# Fitting a nanobody to the aromatic strands of a SWIM-type domain

Exposed aromatic strands pose a mixed chemical problem: their rings offer broad surfaces to bury, but the backbone and charged groups around them need partners once water is displaced. Our target, a SWIM-type domain-containing protein from Acrocarpospora, presented such a site. Every structure and binding outcome here was computed, with no experimental measurement behind it.

Target: MAARSLHELAESQLSATTPQARIRGRELEMAGAVQVLRFTPRMVVAEVDDSTTRVEMGVTDEYLWWYCSCVEGRTGAFCGHCVATALAIGRTPR

Starting nanobody: QVQLQESGGGLVQPGGSLTLSCAASGYDSSIPFFGWFRQAPGKENEGVAAIFTNIDYTTYADSVKGRFTISRDNAKDTVYLRMNSLKPEDTAIYYCASGNNLGLSPDQYKYWGQGTQVTVSS

This is the structural model for those sequences.
Amino acid sequence: MAARSLHELAESQLSATTPQARIRGRELEMAGAVQVLRFTPRMVVAEVDDSTTRVEMGVTDEYLWWYCSCVEGRTGAFCGHCVATALAIGRTPR
Amino acid sequence: QVQLQESGGGLVQPGGSLTLSCAASGYDSSIPFFGWFRQAPGKENEGVAAIFTNIDYTTYADSVKGRFTISRDNAKDTVYLRMNSLKPEDTAIYYCASGNNLGLSPDQYKYWGQGTQVTVSS
């Protein structure tokens, strides 16, 4: 099988994410709070304007890994900031 | 194909110290999360420490904070667990694992070593 892309795996992770994190992430993304600092097919680094948090996400061996500097994310949660970043990189540019 | 191999376990007196090593090999993709887990007889596997190697951010279980330190070498091929002030309740098989976030839940770690025994006894 061909390797799944970063945004495919990040989008898949949304369904396993808490409703609270999905709601918060959508709000942040719609507010334009996500600034993508680096984006490749396999990795994203972003800053989210919610107390200036840093998000890193990537794909290794066909599974998604993630990090967020916020309190919730530092315990391993796919937090609202991670959701916002996932939504931002899945958006079709126009 | 990621392979993890722990070393450095052994018998130590209470209050003593050990450093465990975890060598990672056979990987073509960088997994930036490593964790140490332990399982004592009759107990569930529990997370001890984890590191996000991209920025060396670490987290620890409350039971080991201030006593244990997770670290890595500059090449990111070896992860260490320095254990100080060891107690009998630290006796366990210690496992190195690689996973997808800083969580200390075993179900979030995909690749596992074979384990190394640490015994803290008089």

Numbering is sequential along each chain, not by an antibody scheme. The target's strands carried Tyr63, Leu64, Trp65, Trp66 and Tyr67, along with Glu56 and Thr60. Asp61 and Gly76 lay in loops, and Arg74 and Thr75 in a helix. All mutations were in the binder, and each variant was compared with its parent, the best design up to then.

## 1. F52P and N100S

What F52P and N100S did to predicted binding was weaken it greatly. Phe52 in CDR2 had lain against the target's Glu56, Trp65 and Tyr67, while Asn100 in CDR3 hydrogen-bonded to the backbone of Leu64 and Trp66. No reliable pose emerged, so either loss could have been responsible.

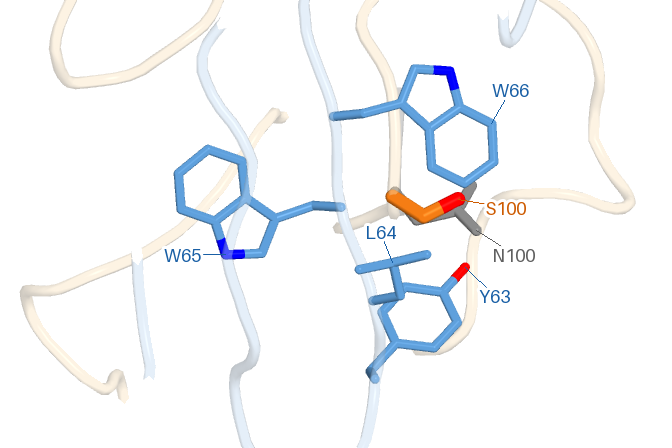
N100S near target Tyr63, Leu64, Trp65 and Trp66, with the old side chain gray, the new one orange and target residues blue. Dashes in these pictures mark polar contacts in a single prediction; only those that persist from model to model count as bonds in the text.

## 2. F52T, Y57E and G103M

Applied to the parent, F52T, Y57E and G103M strongly disfavored binding in the model. The Phe52 ring was gone again, as was Tyr57, which had contacted the target's Tyr67 and Arg74; Gly103 had been peripheral. Glutamate might in principle pair with Arg74, but no dependable complex was found.

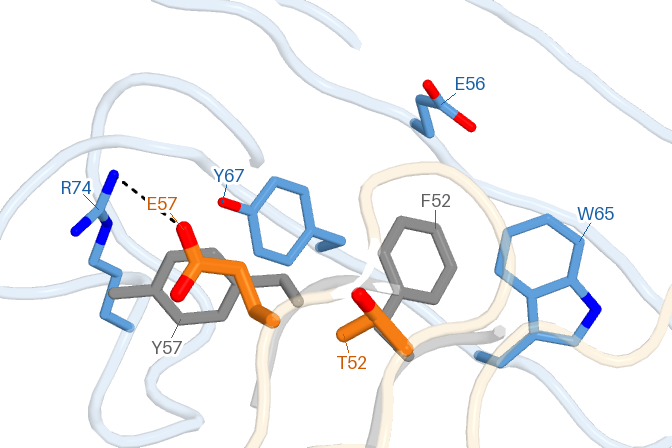
F52T and Y57E beside target Glu56, Trp65, Tyr67 and Arg74.

## 3. G103N and Y111W

With G103N and Y111W in CDR3, the binder was expected to grip about as tightly as the parent. Asn103, like the glycine, only grazed the target's Thr75 and Gly76. Trp111 leaned on Tyr63, which the tyrosine had scarcely reached, but the added contact brought no evident gain and neither mutation was kept.

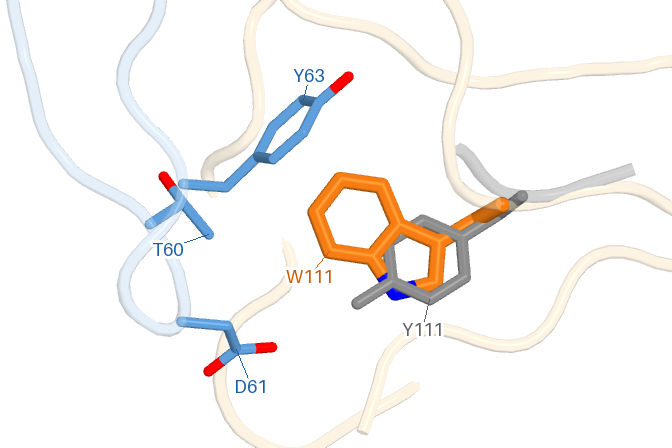
Y111W near target Thr60, Asp61 and Tyr63.

## 4. F52Y and N100F

F52Y and N100F left predicted binding essentially as it was, and the parent stayed. Tyr52 preserved the ring contacts and hydrogen-bonded to the target's Glu56, while the binder's Asn54 lost its bond there. Phe100 gave up the Leu64 bond but retained backbone pairing with Trp66, and CDR3 gained bonds to Thr75 and Gly76. The exchanges may have cancelled out.

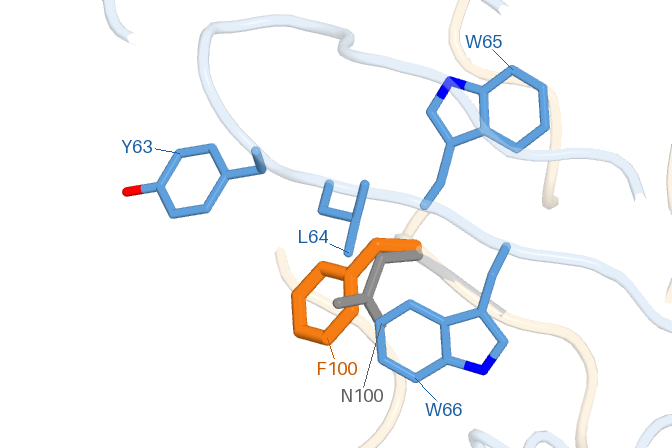
N100F against target Tyr63, Leu64, Trp65 and Trp66.

## 5. S30P, Y57P and Y111F

Applied together, S30P, Y57P and Y111F favored predicted binding, and this variant became the parent. Pro30 in CDR1 kept a backbone bond to the target's Thr60, and Phe111 settled against Tyr63. Pro57 still touched Tyr67 but released Arg74, which instead bonded to the binder's Thr58 and Thr59. Removing the bulky tyrosine may have let CDR2 approach the helix, though no mutation was isolated.

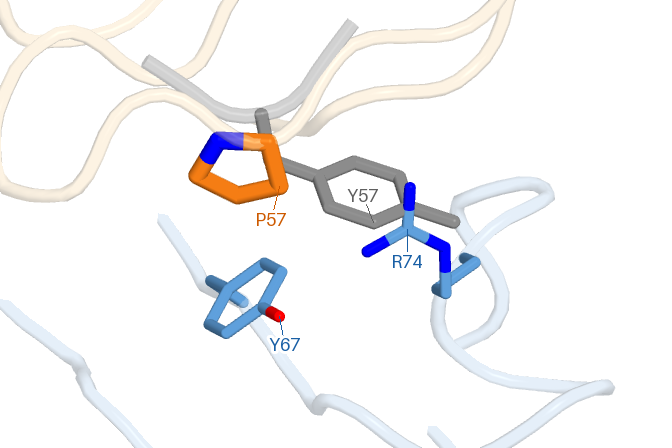
Y57P beside target Tyr67 and Arg74.

## 6. P30T and L102Y

Once P30T and L102Y were made, the modelled grip loosened. Both positions kept their target partners, Thr60 and Tyr67 respectively, but the binder's Thr58 and Thr59 lost Arg74, and its Ile31 left Thr60. New bonds to the target's Asp61 and a salt bridge from binder Asp28 to Arg42 apparently did not compensate.

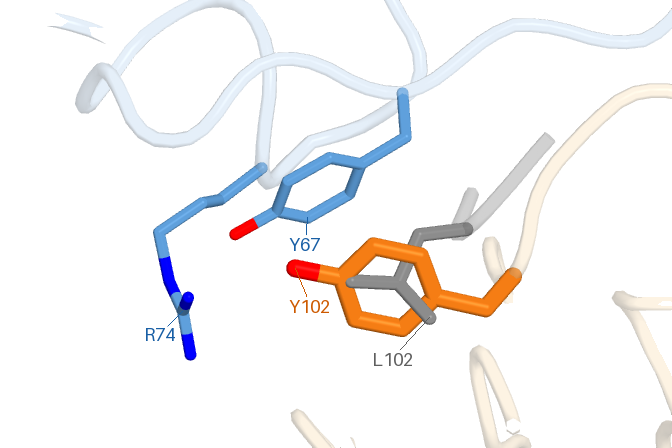
L102Y beside target Tyr67 and Arg74.

## 7. F33Y, I55G and L102F

F33Y, I55G and L102F weakened predicted binding. All three original side chains had rested on the target's Tyr67, and none of their replacements did. Tyr33 in CDR1 hydrogen-bonded to the Trp66 backbone but also lost Trp65, and Phe102 merely skimmed Arg74 through Gly76. Uncovering Tyr67 was a plausible cost, as was losing the CDR2 bonds to Arg74.

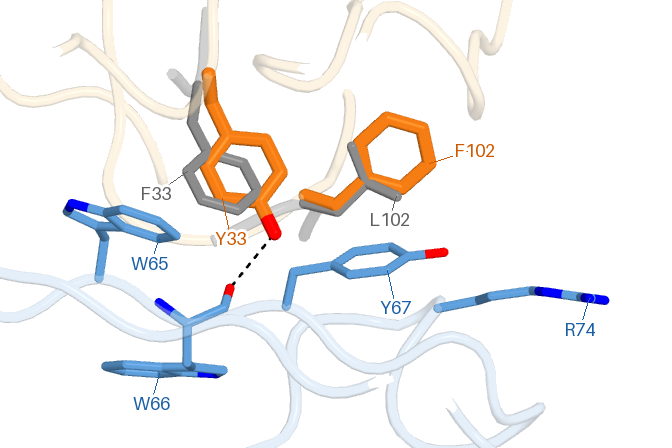
F33Y and L102F around target Trp65, Trp66, Tyr67 and Arg74.

## 8. F52Y and N101S

On this parent, F52Y and N101S were computed to be roughly neutral and were not retained. Tyr52 again added a bond to the target's Glu56 without sacrificing packing. Ser101 sat where asparagine had, against Trp66 and Gly76, and bonded to the Gly76 backbone, while the binder's Asn100 lost its Leu64 bond. Both conservative replacements seemed tolerable.

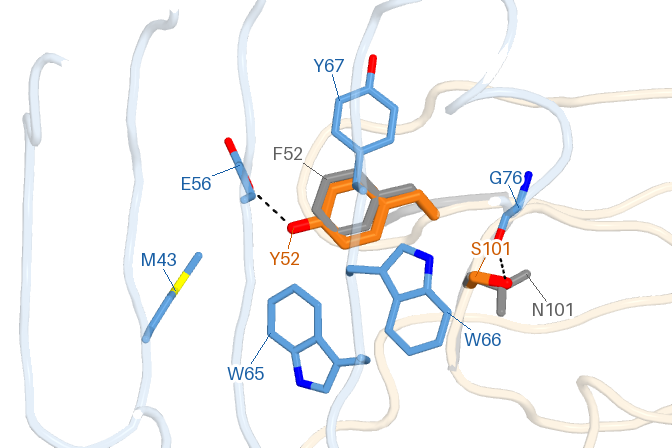
F52Y and N101S among target Met43, Glu56, Trp65, Trp66, Tyr67 and Gly76.

## 9. P30R, T59I and N101D

With P30R, T59I and N101D, the binder was expected to hold far more loosely. No trustworthy pose was obtained. Isoleucine lacks the hydroxyl with which Thr59 could bond to the target's Arg74 backbone, and aspartate would bring a charge against Trp66 and Gly76, possibly at a desolvation cost. Arg30 could also have contributed.

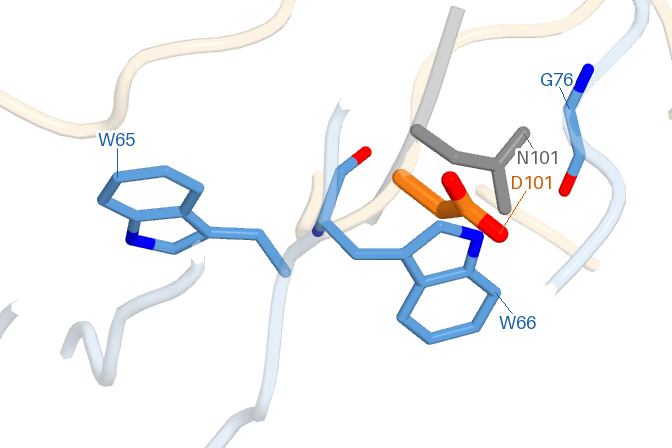
N101D, laid onto the earlier design's pose, near target Trp65, Trp66 and Gly76.

## 10. Y27F and T59H

What Y27F and T59H did to predicted binding was strengthen it, and both were carried forward. His59 traded threonine's bond to the target's Arg74 backbone for packing on Thr75, and binder Thr58 also let go of Arg74. Phe27 made no lasting contact where tyrosine had brushed Asp61. Histidine's ring against the helix was the more visible explanation, although the pair changed together.

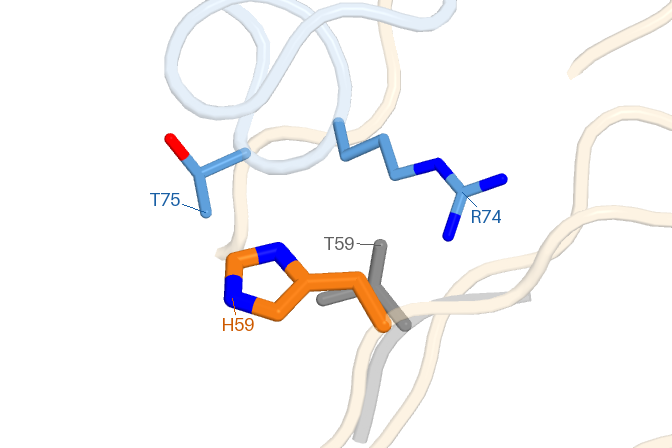
T59H beside target Arg74 and Thr75.

## 11. P30Q, N54S and N101L

Applied to the new parent, P30Q, N54S and N101L sharply disfavored modelled binding. Locally little looked amiss: Gln30 bonded through its backbone to the target's Thr60, Ser54 kept the Glu56 bond, and Leu101 still met Trp66 and Gly76. However, the binder's Phe33 lost Tyr67 and His59 lost Thr75, suggesting a shift that extra CDR1 hydrogen bonds could not offset.

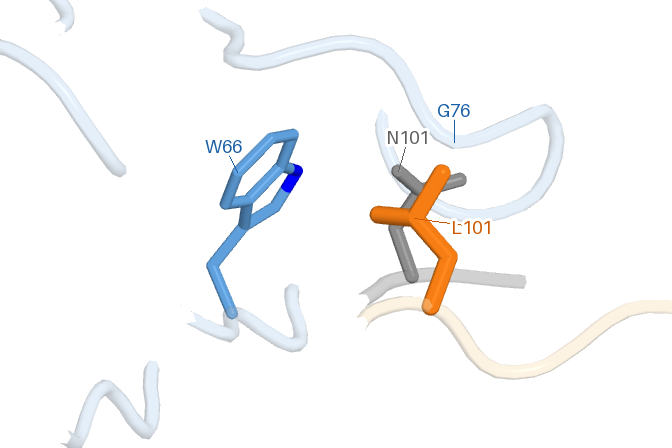
N101L against target Trp66 and Gly76.

## 12. P30K, H59T and F111Y

Once P30K, H59T and F111Y were introduced, the predicted hold slackened. Each new residue made a hydrogen bond, Lys30 to the target's Thr60, Thr59 to Arg74 and Tyr111 to Asp61. Such exposed bonds compete with water, and may have been worth less than histidine's packing on Thr75 or proline's restraint of CDR1.

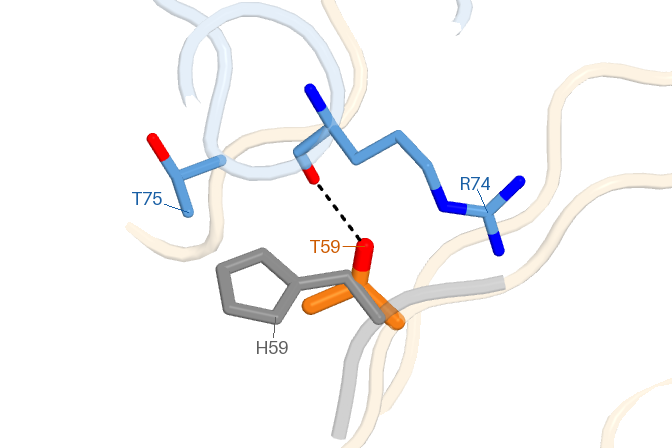
H59T beside target Arg74 and Thr75.

## 13. P57A and L102I

P57A and L102I strengthened predicted binding and gave the next parent. Ala57 maintained proline's contact with the target's Tyr67. Ile102 kept leucine's contacts with Tyr67 and Arg74 and also reached Thr75, while binder Pro32 replaced Ile31 on Thr60. Isoleucine's branching may have fitted better between strand and helix, though alanine could share the credit.

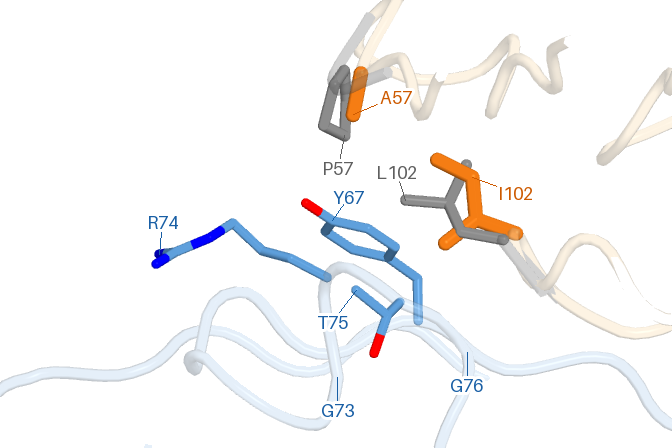
L102I and P57A near target Tyr67, Gly73, Arg74, Thr75 and Gly76.

## 14. F33L and N101L

In this background, F33L and N101L heavily disfavored computed binding. Phe33 had spanned the target's Trp65, Trp66 and Tyr67, whereas leucine reached only Trp65, presumably for want of a broad, flat face. Leu101 retained its neighbors, but the binder's His59 and Ile102 both came away from Thr75.

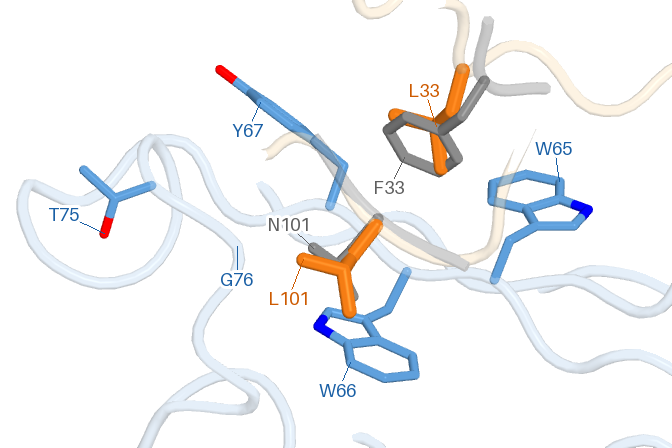
F33L and N101L among target Trp65, Trp66, Tyr67, Thr75 and Gly76.

## 15. F27L and G99A

With F27L and G99A, the expected grip was much weaker. Phe27 and Gly99 had only brushed the target's Asp61 and Tyr63, respectively, and their replacements made no stable contact. The contacts did not explain so large a drop; altered loop conformation was one possibility.

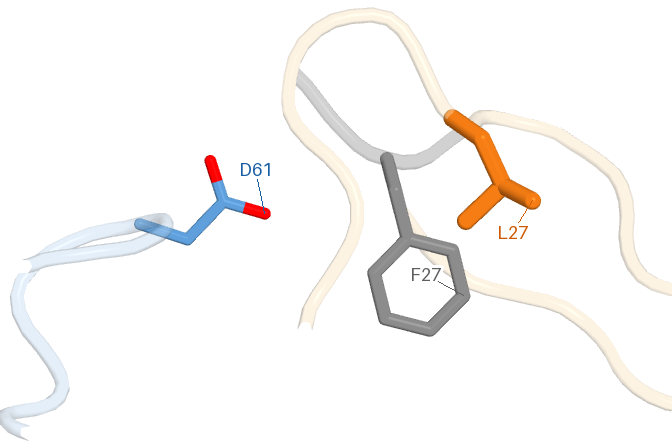
F27L near target Asp61.

## 16. F33Y and I102V

F33Y and I102V greatly weakened predicted binding. Tyr33 kept the ring's packing and added bonds to the target's Trp66 and Tyr67 backbone. The shorter Val102, however, lost Tyr67 and Thr75 and hardly reached Arg74, while binder Ala57 and His59 also disengaged. Underfilling this corner seemed a likely cause, although Tyr33 had now appeared in two setbacks.

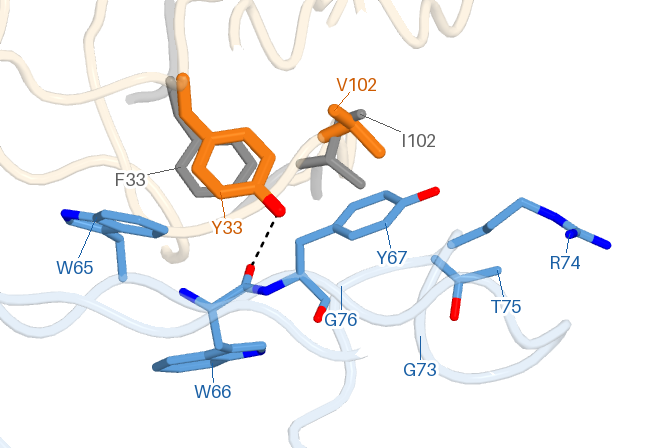
F33Y and I102V near target Trp65, Trp66, Tyr67 and Gly73 through Gly76.

## 17. F52I, N100S and G103N

Applied to the parent, F52I, N100S and G103N were strongly unfavorable for modelled binding. Ser100 reproduced asparagine's contacts, and Asn103 gained a bond to the target's Thr75 backbone. Ile52 touched only Tyr67, abandoning Glu56 and Trp65, and binder Ile102 slipped off Tyr67. As in the first two variants, suspicion fell on the missing ring at 52.

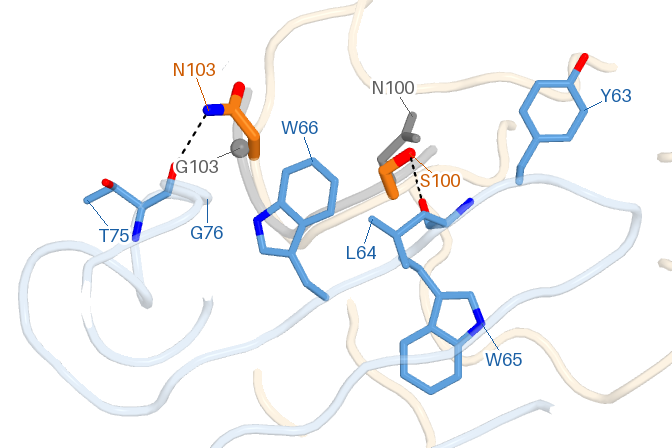
N100S and G103N along target Tyr63 through Trp66, Thr75 and Gly76.

## 18. P32L and N101L

Once P32L and N101L were made, the binder was predicted to hold much less tightly. Leu32 kept the target's Trp65 but lost Thr60, and Leu101 remained against Trp66 and Gly76. The binder's Phe33 lost Trp66 and Tyr67, and Asn100 lost its Trp66 packing. Every Leu101 variant had fared badly, hinting that this side chain displaced the surrounding loops, but it was never tested alone.

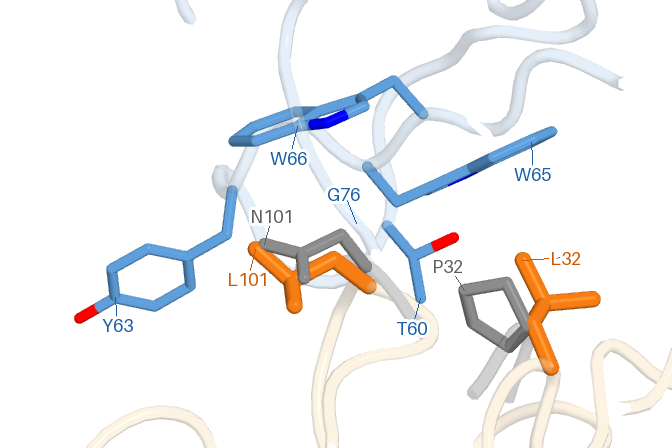
N101L and P32L near target Thr60, Tyr63, Trp65, Trp66 and Gly76.

## 19. H59T and N101S

H59T and N101S weakened predicted binding. Ser101 preserved asparagine's packing and bonded to the target's Trp66 backbone, but Thr59 only grazed Arg74, and neither it nor binder Ile102 engaged Thr75. Since serine had been tolerated in variant 8, losing histidine was the likelier cause.

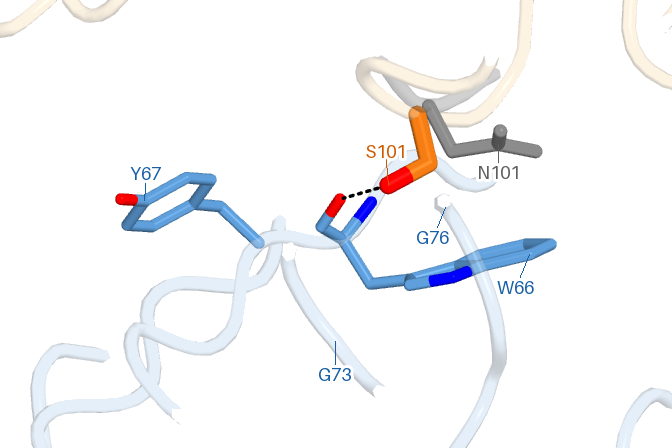
N101S near target Trp66, Tyr67, Gly73 and Gly76.

## What the target asked of a binder

Variant 13 was the best overall, with a confidently modelled interface and predicted binding far better than the start. It carried Y27F, S30P, Y57A, T59H, L102I and Y111F.

Final nanobody: QVQLQESGGGLVQPGGSLTLSCAASGFDSPIPFFGWFRQAPGKENEGVAAIFTNIDATHYADSVKGRFTISRDNAKDTVYLRMNSLKPEDTAIYYCASGNNIGLSPDQYKFWGQGTQVTVSS

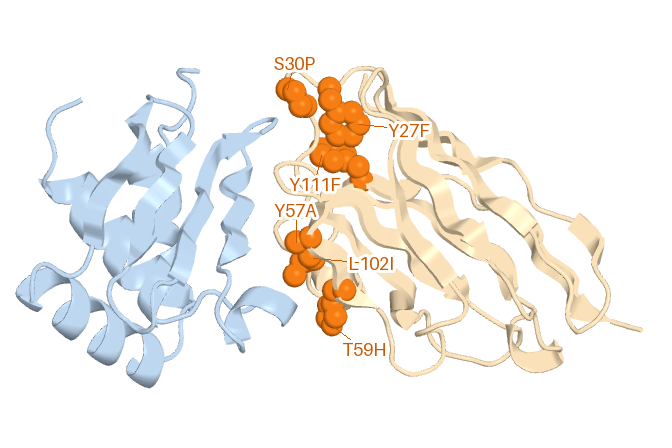
The final complex, with the target pale blue, the binder pale orange and side chains that differ from the start as orange spheres.

The predictions favored covering the target's Trp65 through Tyr67 with binder rings: phenylalanine at 33, and phenylalanine or tyrosine at 52. They favored backbone pairing between binder position 100 and target Trp66, and a small, neutral polar residue at 101. Toward Tyr67 and the helix, the preferred binder combination was Ile55, a compact residue at 57, His59 and Ile102. The best model also retained Pro30, Pro32 and Gly99, with Asn54 bonded to the target's Glu56, Asp28 paired with Arg42, and Lys110 and Phe111 on Tyr63.

The predictions argued against nonaromatic residues at binder positions 33 and 52, tyrosine at 33, leucine or aspartate at 101, and either valine or a ring at 102. Because mutations always came in groups, these preferences remained inferences. Across the run, added hydrogen bonds did not rescue predicted binding when packing on the aromatic strand or Thr75 was lost.